User: A tryptophan on a helix sits at the centre of this site on the SPT4 homolog, a transcription elongation factor from Saliceae. How can an antibody Fv bind it better?

Target: MGSAAAQIPTSFGHELRACLRCRLVKTYDQFRESGCENCPFFKMDEDHERVVDCTTPNFTGIISVMDPSRSWAARWLRIGRFVPGCYTLAVSEALPEDLQNLCEDERVPYIPPKRV

Starting Fv: VH: EVQLLESGGGLEQPGGSLRLSCVVSGFTFSDRMYNWVRQAPGKGLEWVAIIDYDGSEIYHADSVKGRFTISRDDSKNTLFLQMNNLRAEDTAVYYCTTYKFDGSGKPTDFWGQGTLVTVSS VL: DIVMTQSPLSLPVSPGEPASISCRSTQSLLLFGLNFLDWYLQKPGQSPQLLIYLASNRASGVPDRFSGSGSGTYFTLKISRVEAEDFGVYYCVQFLTPERTFGQGTKLEIK

Modelled complex:
């Protein structure tokens, strides 16, 4: 899967969202048009409610990672197995419970933020 | 309760062998990378080896390469260090340790209490 | 190989005084806009404990008298007012590469 890079955000000023599972950062419109390249099972494309449920505007920091599988440092940040793209270091919200169950059903990892 | 418990240290002669174990509890073993770090008496910390999540990437310090082998058995929640052809300079406290960022970008950093290996003629 | 060099190696201070420790690397630790450098404290008889991660962020439970700064090849750990529990040996460590390289340690000790 995923030898192709994710879309790069077309604007860094407005409407950026981060995927709650993989922390990929794109604009709302990009998620609405194409979904998350790491998480096709969320089926965000053309589904406003899925985009809102699976992504968040509340994230901290943006990094650009062009070769995550070749960078040892990307393993520490837990993006080493994801496609090239822009990522956030941190999200402040967890996936809704039904979408966490979806990750379990799809047998993909999900690591939530620690509770306060 | 998080616990990393090292065992298998002791006294050995140069040229001998020891196998260190680190049994983990209180968190999921399989979603982490693991390290051995050692500290000679009165000296600083020295990284020894690292093993990644599935064991496919393994690195050892040049000072131990060819003599020590890190491994993991996820079914037993246990990290190992096989130490062969021991030398006096291998005398140290050996720590197992793991480091991982959570979803909020904060690290969890866990260390055991260490096990002493003494190599003397 | 990346070499980490700390200064000073011994730092006598009285409680209540500030302390500053530096760490230099032979290669830049900046990647993805982040500095892959942590600071640890090892108190006597204890395992090392994480103080500062990614150069400037305090680990959970670390008091705000500890601060980290720097980027690239030069990093500083500061303690605004040293307290009794702060004495021990401080290490910087790079983790940009699999070979996690520690500095030599700085012993913070009672003057």
């Amino acid at each position: 899967m995923g030898s192709a890079a994710a879309q790069i955000p077309t604007s860094f000023g407005h409407e950026l969202r981060a995927c709650l599972r993989c922390r990929l950062v794109k604009t709302y419109d990009q998620f609405r048009e194409s979904g998350c390249e790491n998480c096709p099972f969320f089926k965000m494309d053309e589904d406003h409610e899925r985009v809102v449920d699976c992504t968040t505007p509340n994230f901290t920091g943006i990094i650009s990672v062009m070769d995550p599988s070749r960078s040892w440092a990307a393993r520490w940040l837990r993006i080493g197995r994801f496609v090239p793209g822009c990522y956030t270091l941190a999200v402040s919200e967890a996936l809704p419970e039904d979408l966490q169950n979806l990750c379990e059903d799809e047998r993909v990892p999900y690591i939530p933020p620690k509770r306060v | 309760e998080v616990q990393l418990l090292e065992s298998g240290g002791g006294l050995e002669q140069p040229g001998g062998s020891l196998r260190l174990s680190c049994v983990v509890s209180g968190f999921t073993f399989s979603d982490r990378m693991y390290n051995w770090v050692r500290q000679a008496p009165g000296k600083g910390l020295e990284w020894v080896a690292i093993i990644d999540y599935d064991g496919s990437e393994i690195y050892h310090a040049d000072s131990v390469k060819g003599r020590f082998t890190i491994s993991r058995d996820d079914s037993k929640n246990t990290l190992f260090l096989q130490m062969n052809n021991l030398r006096a300079e291998d005398t140290a406290v050996y720590y197992c340790t793991t480091y991982k960022f959570d979803g909020s970008g904060k690290p969890t950093d866990f260390w055991g209490q260490g096990t002493l290996v003494t190599v003397s003629s | 190989d990346i070499v980490m060099t700390q200064s000073p190696l011994s730092l006598p201070v009285s409680p209540g005084e500030p302390a500053s420790i530096s760490c230099r690397s032979t290669q830049s630790l900046l990647l993805f806009g982040l500095n892959f450098l942590d600071w640890y404290l090892q108190k006597p008889g204890q395992s090392p404990q994480l103080l500062i991660y990614l150069a400037s962020n305090r680990a959970s439970g670390v008091p705000d008298r500890f601060s980290g700064s720097g980027s690239g090849t030069y990093f500083t750990l500061k303690i605004s007012r040293v307290e009794a529990e702060d004495f021990g040996v401080y290490y910087c460590v790079q983790f940009l590469t699999p070979e996690r390289t520690f500095g030599q340690g700085t012993k913070l000790e009672i003057k």

Model: That is Trp76, which both antibody chains touch, with Trp72, Arg75 and Leu77 nearby. Binder residues carry HC (heavy chain) or LC (light chain), numbered sequentially along each; the rest are the target's. All structures and outcomes here are computed, not measured.

User: Do histidine in place of HC Phe101 and phenylalanine in place of LC Thr97 impair binding?

Model: Yes, predicted binding is impaired. Histidine touches Leu77 but loses the old ring's packing on Trp76 and the backbone hydrogen bond to Arg78. The new phenylalanine only grazes the tryptophans.

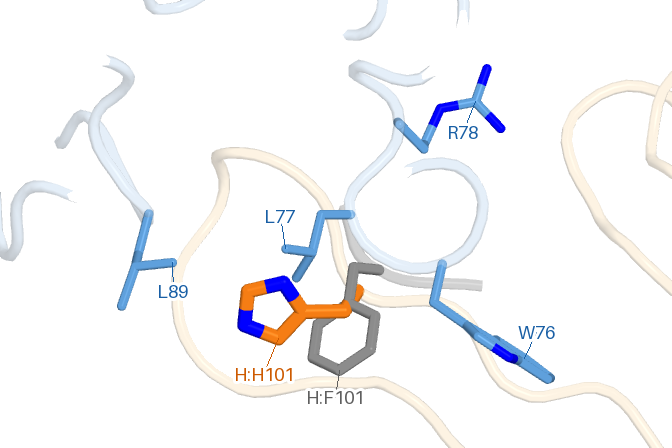
Histidine at HC 101 near Trp76, Leu77 and Arg78, with the old side chain gray, the new orange and the target blue. Dashes in these pictures mark polar contacts in a single prediction; the text counts only contacts that most of the models share.

User: Evaluate phenylalanine in place of HC Tyr99 with valine in place of LC Leu34.

Model: It probably underperforms the starting design. Phenylalanine still packs on Trp76, but the shorter valine keeps only Leu89, giving up Ile63 and Leu77. That hydrophobic patch may need a longer reach.

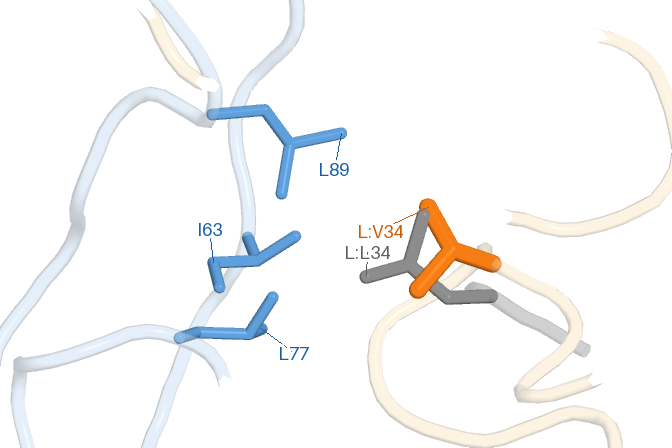
Valine at LC 34 with Ile63, Leu77 and Leu89.

User: Are valine in place of HC Asp52, valine in place of LC Leu96 and isoleucine in place of LC Thr97 worth pursuing?

Model: Not for binding, which is predicted to hold level. The Asp52 salt bridge to Arg75 disappears, so it seems dispensable here. Both LC positions remain peripheral.

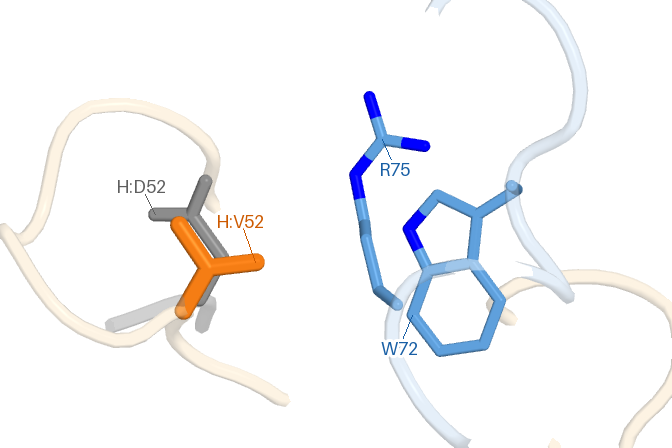
Valine at HC 52 with Trp72 and Arg75.

User: Will glycine in place of HC Ser104, leucine in place of HC Gly105 and isoleucine in place of LC Leu31 bind worse?

Model: No, better in the model, making this the best design so far. Glycine loosens the contact with Pro113, leucine brushes Leu77 as well as Leu89 and Ala90, and isoleucine changes little. Such light contacts do not clearly explain the gain.

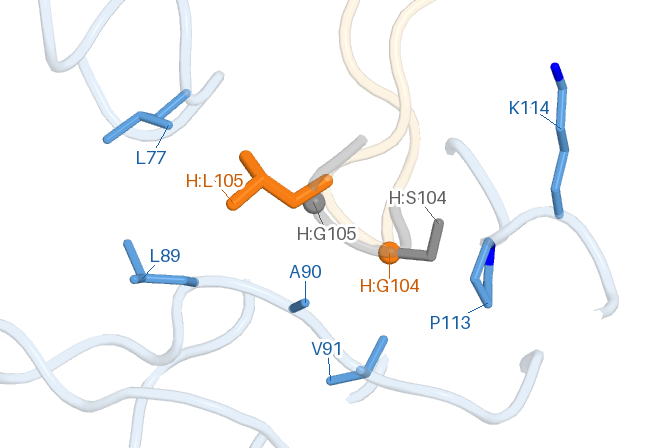
Glycine at HC 104 and leucine at HC 105 near Leu77, Leu89 and Pro113.

User: Do threonine in place of HC Tyr53, asparagine in place of HC Lys100 and isoleucine in place of LC Leu34 give a stronger partner?

Model: No, a roughly equivalent one is predicted, so the edits are dropped. Threonine loses tyrosine's hydrogen bond to Arg81, and position 100 moves from Ile111 to Arg78. Isoleucine preserves packing on Leu77 and Leu89.

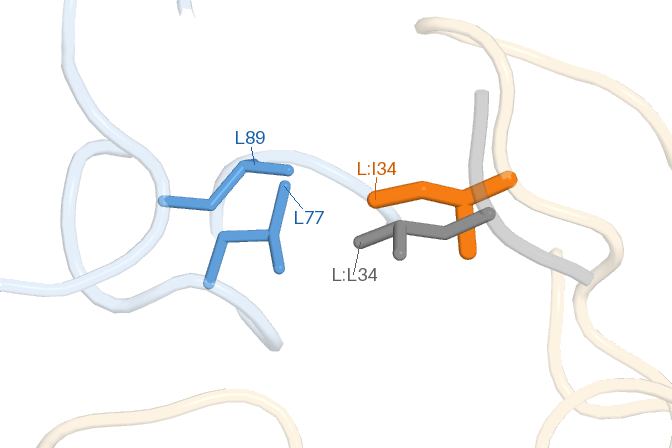
Isoleucine at LC 34 with Leu77 and Leu89.

User: Do glycine in place of HC Arg32 and glutamate in place of LC Ile31 leave binding unchanged?

Model: No, computed binding goes up, and both carry forward. Where isoleucine only skimmed the surface, glutamate hydrogen-bonds to Ser71 and packs on Ala73. HC 32 makes no steady contact either way, though shedding a positive charge may suit this arginine-rich site.

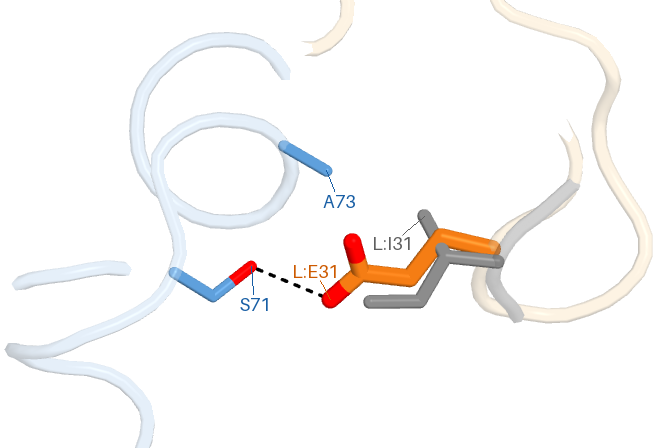
Glutamate at LC 31 with Ser71 and Ala73.

User: Do glutamine in place of HC Tyr99, phenylalanine in place of HC Lys100 and valine in place of HC Phe101 impair binding?

Model: No, they improve predicted binding, and all are kept. Glutamine adds a hydrogen bond to Trp76 while retaining the packing. Valine also stays against Trp76, and its backbone regains the bond to Arg78. Position 100 remains marginal, while HC Tyr53 now packs on Arg75 and bonds to Trp76's backbone. No single edit can be credited.

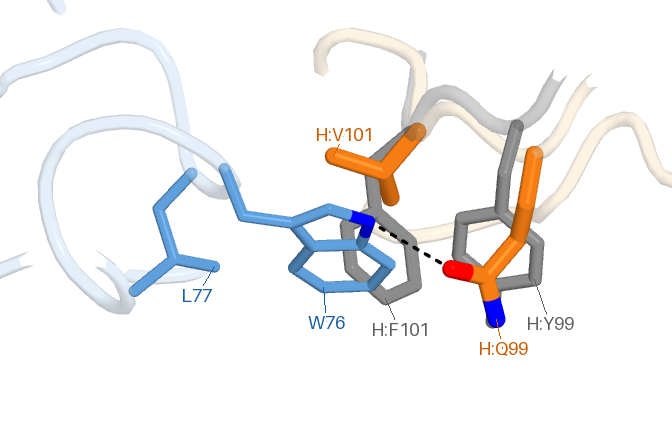
Glutamine at HC 99 and valine at HC 101 with Trp76 and Leu77.

User: Evaluate serine in place of HC Tyr53, alanine in place of HC Leu105 and alanine in place of LC Leu54.

Model: It probably falls far below the best design so far. Serine abandons tyrosine's contacts with Arg75, Trp76 and Arg78, and LC 54 leaves Trp76, although HC Ala105 packs on Ala90. Tyr53 was replaceable earlier, but may matter more now that it lies against Trp76.

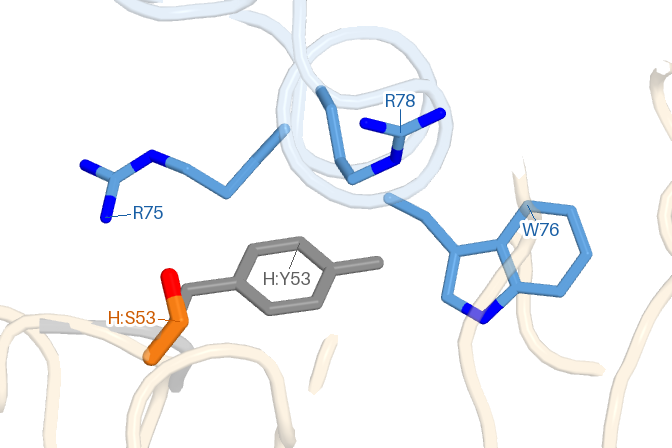
Serine at HC 53 with Arg75, Trp76 and Arg78.

User: Are threonine in place of HC Ser56, phenylalanine in place of HC Glu57 and alanine in place of LC Phe36 worth pursuing?

Model: No, they are expected to bind worse. Phenylalanine packs on Trp72 and Arg75, but Arg81 loses the serine's hydrogen bond and the glutamate's salt bridge. Alanine also gives up close packing on Ala73 and Trp76.

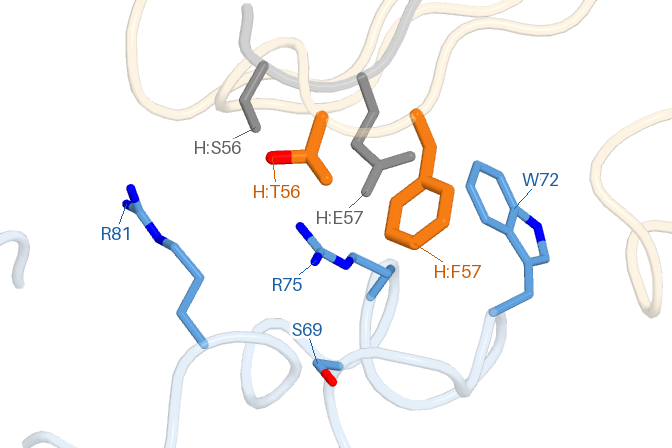
Threonine at HC 56 and phenylalanine at HC 57 with Trp72, Arg75 and Arg81.

User: Will leucine in place of HC Tyr59, lysine in place of HC Pro107 and tyrosine in place of LC Phe95 bind worse?

Model: No, about equally in the model, so nothing is adopted. Leucine loses Trp72, and lysine trades a backbone bond to Lys114 for packing on Trp76, perhaps compensating. Tyrosine keeps an aromatic ring against Trp76.

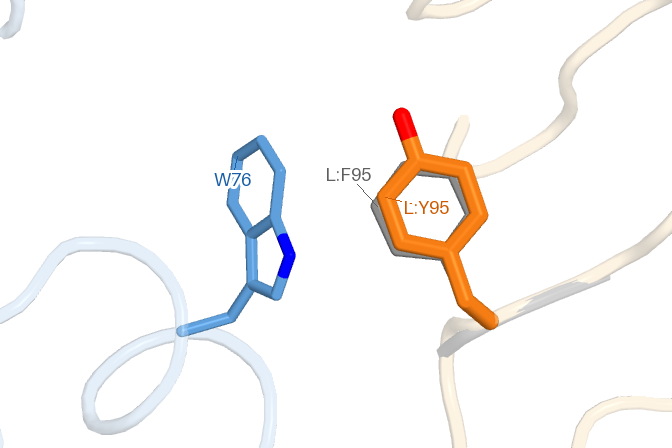
Tyrosine at LC 95 with Trp76.

User: Do tyrosine in place of HC Ile50, leucine in place of HC Asp52 and methionine in place of LC Leu96 give a stronger partner?

Model: No, a weaker one is predicted. Both HC positions still pack on Trp72, and LC 96 stays peripheral, but leucine cannot form aspartate's salt bridges to Arg75 and Arg81. Since valine was tolerated there earlier, added bulk may also contribute.

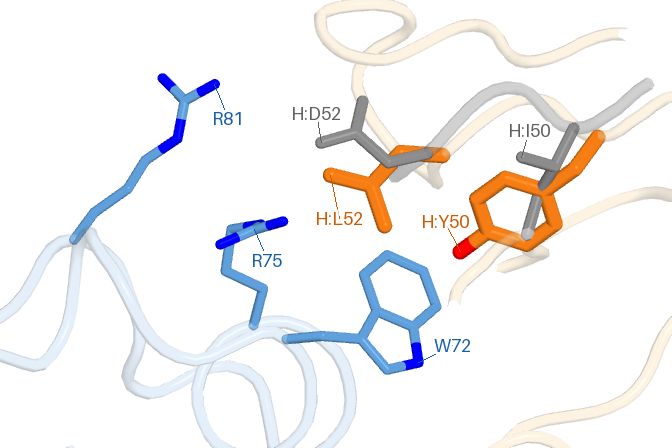
Tyrosine at HC 50 and leucine at HC 52 with Trp72, Arg75 and Arg81.

User: Do serine in place of HC Gly104, glycine in place of HC Leu105 and histidine in place of LC Phe95 leave binding unchanged?

Model: No, modelled binding goes down. Serine recovers packing on Pro113, but glycine no longer reaches Trp76 or Leu77. Histidine still meets Trp76, with a more polar ring. The step reverses two previously adopted edits, though histidine could share the blame.

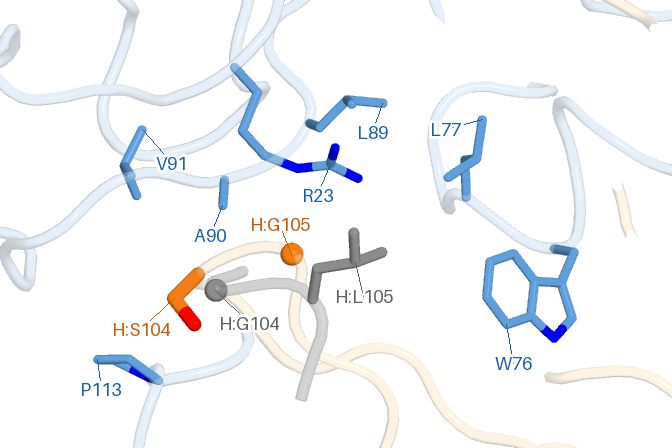
Serine at HC 104 and glycine at HC 105 near Leu77, Leu89 and Pro113.

User: Do proline in place of HC Gly103 and leucine in place of LC Phe32 impair binding?

Model: No, predicted binding is left intact, and the best design so far stands. Proline keeps the backbone bond to Val91 and loses the one to Ile111, packing instead on Arg23, Ile111 and Pro112. Leucine holds Ile63, Ala73 and Ala74 but releases Val65 and Leu77.

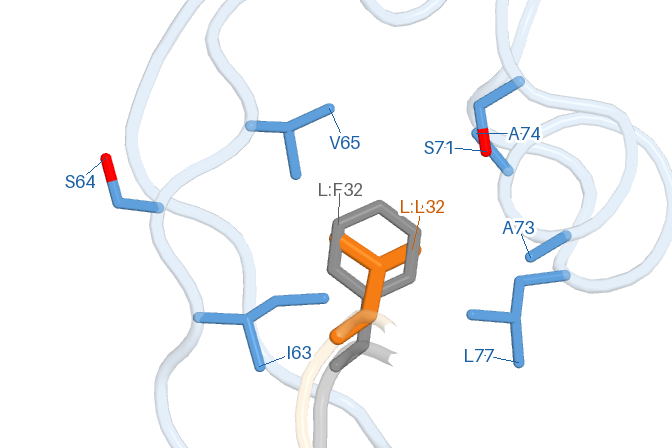
Leucine at LC 32 among Ile63, Val65, Ala73, Ala74 and Leu77.

User: Evaluate asparagine in place of HC Tyr53, glycine in place of LC Phe32 and valine in place of LC Pro98.

Model: It probably underperforms by a wide margin. The model finds no reliable placement, so the new contacts are unknown. The old residues covered both tryptophans and the Ile63 patch, and losing two large rings plausibly removes too much packing.

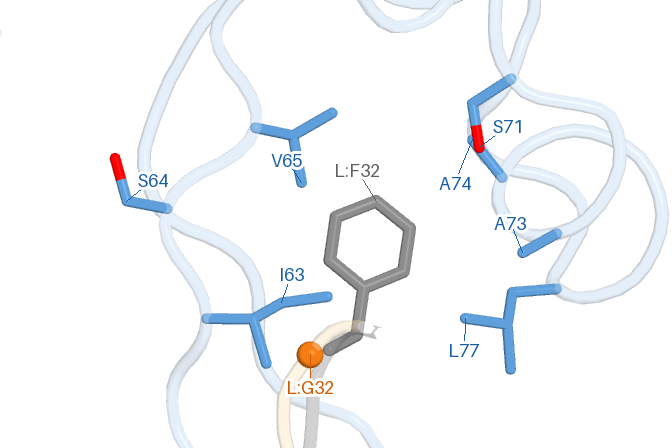
Glycine at LC 32, laid onto the earlier design's pose, near Ile63, Val65 and Leu77.

User: Are isoleucine in place of HC Asp102, serine in place of HC Gly104 and phenylalanine in place of HC Leu105 worth pursuing?

Model: No, predicted binding is worse. Isoleucine meets Ile111 but forfeits aspartate's packing on Pro113 and hydrogen bond to Lys114's backbone. Serine makes only glancing contacts, and phenylalanine packs on Leu89 alone.

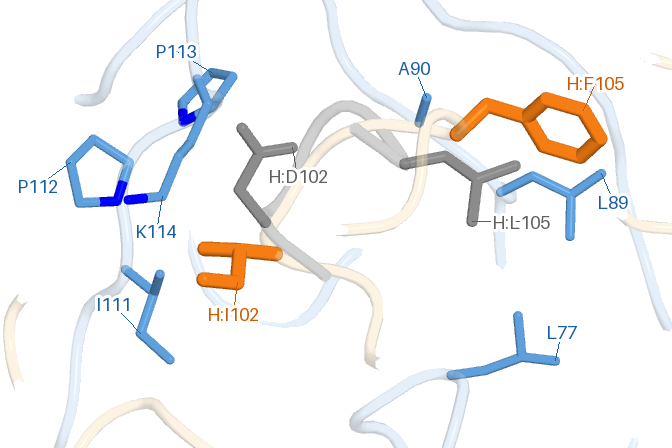
Isoleucine at HC 102 and phenylalanine at HC 105 near Leu89, Ile111 and Lys114.

User: Will threonine in place of LC Phe32 and phenylalanine in place of LC Leu96 bind worse?

Model: Yes, far worse by prediction. Threonine keeps only Ile63, losing Val65, Ala73, Ala74 and Leu77, while position 96 still just grazes Trp72. With leucine tolerated and the glycine variant poor, LC 32 seems to need hydrophobic bulk.

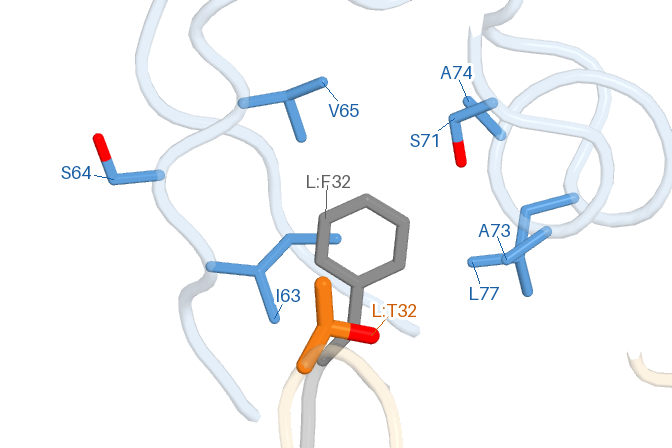
Threonine at LC 32 among Ile63, Val65, Ala73, Ala74 and Leu77.

User: Which design is best overall, and what does this target want?

Model: The design from step seven, predicted to bind far better than the start, with a confidently modelled interface. It carries HC Gly32, Gln99, Phe100, Val101, Gly104 and Leu105, plus LC Glu31.

Final Fv: VH: EVQLLESGGGLEQPGGSLRLSCVVSGFTFSDGMYNWVRQAPGKGLEWVAIIDYDGSEIYHADSVKGRFTISRDDSKNTLFLQMNNLRAEDTAVYYCTTQFVDGGLKPTDFWGQGTLVTVSS VL: DIVMTQSPLSLPVSPGEPASISCRSTQSLLEFGLNFLDWYLQKPGQSPQLLIYLASNRASGVPDRFSGSGSGTYFTLKISRVEAEDFGVYYCVQFLTPERTFGQGTKLEIK

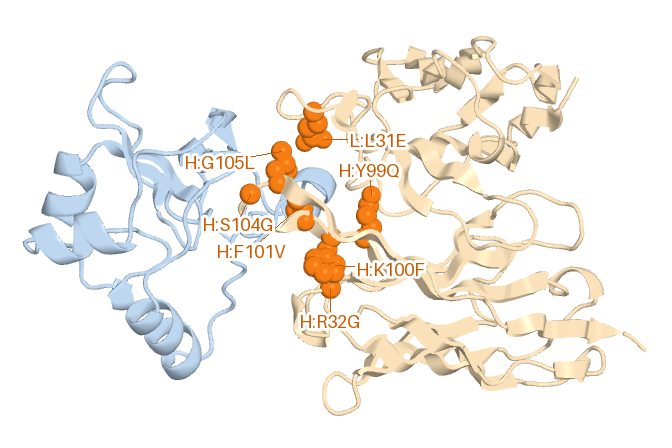
The whole complex, target pale blue and binder pale orange, with changed side chains as orange spheres.

Although edits always came in groups, the predictions favor enclosing Trp76 with HC Tyr53, Gln99 and Val101 and aromatic rings at LC 36 and 95. They favor sizeable hydrophobic side chains at LC 32 and 34 and HC 105, facing the patch around Ile63, Leu77 and Leu89. Polar partners suit the rim: acids at HC 52, 54 and 57 for Arg75 and Arg81, HC Asp102 for Lys114's backbone, and LC Glu31 for Ser71. They disfavor trading the rim's acids for bulky hydrophobes and, most strongly, variants that put small residues at LC 32 or strip the packing around Trp76.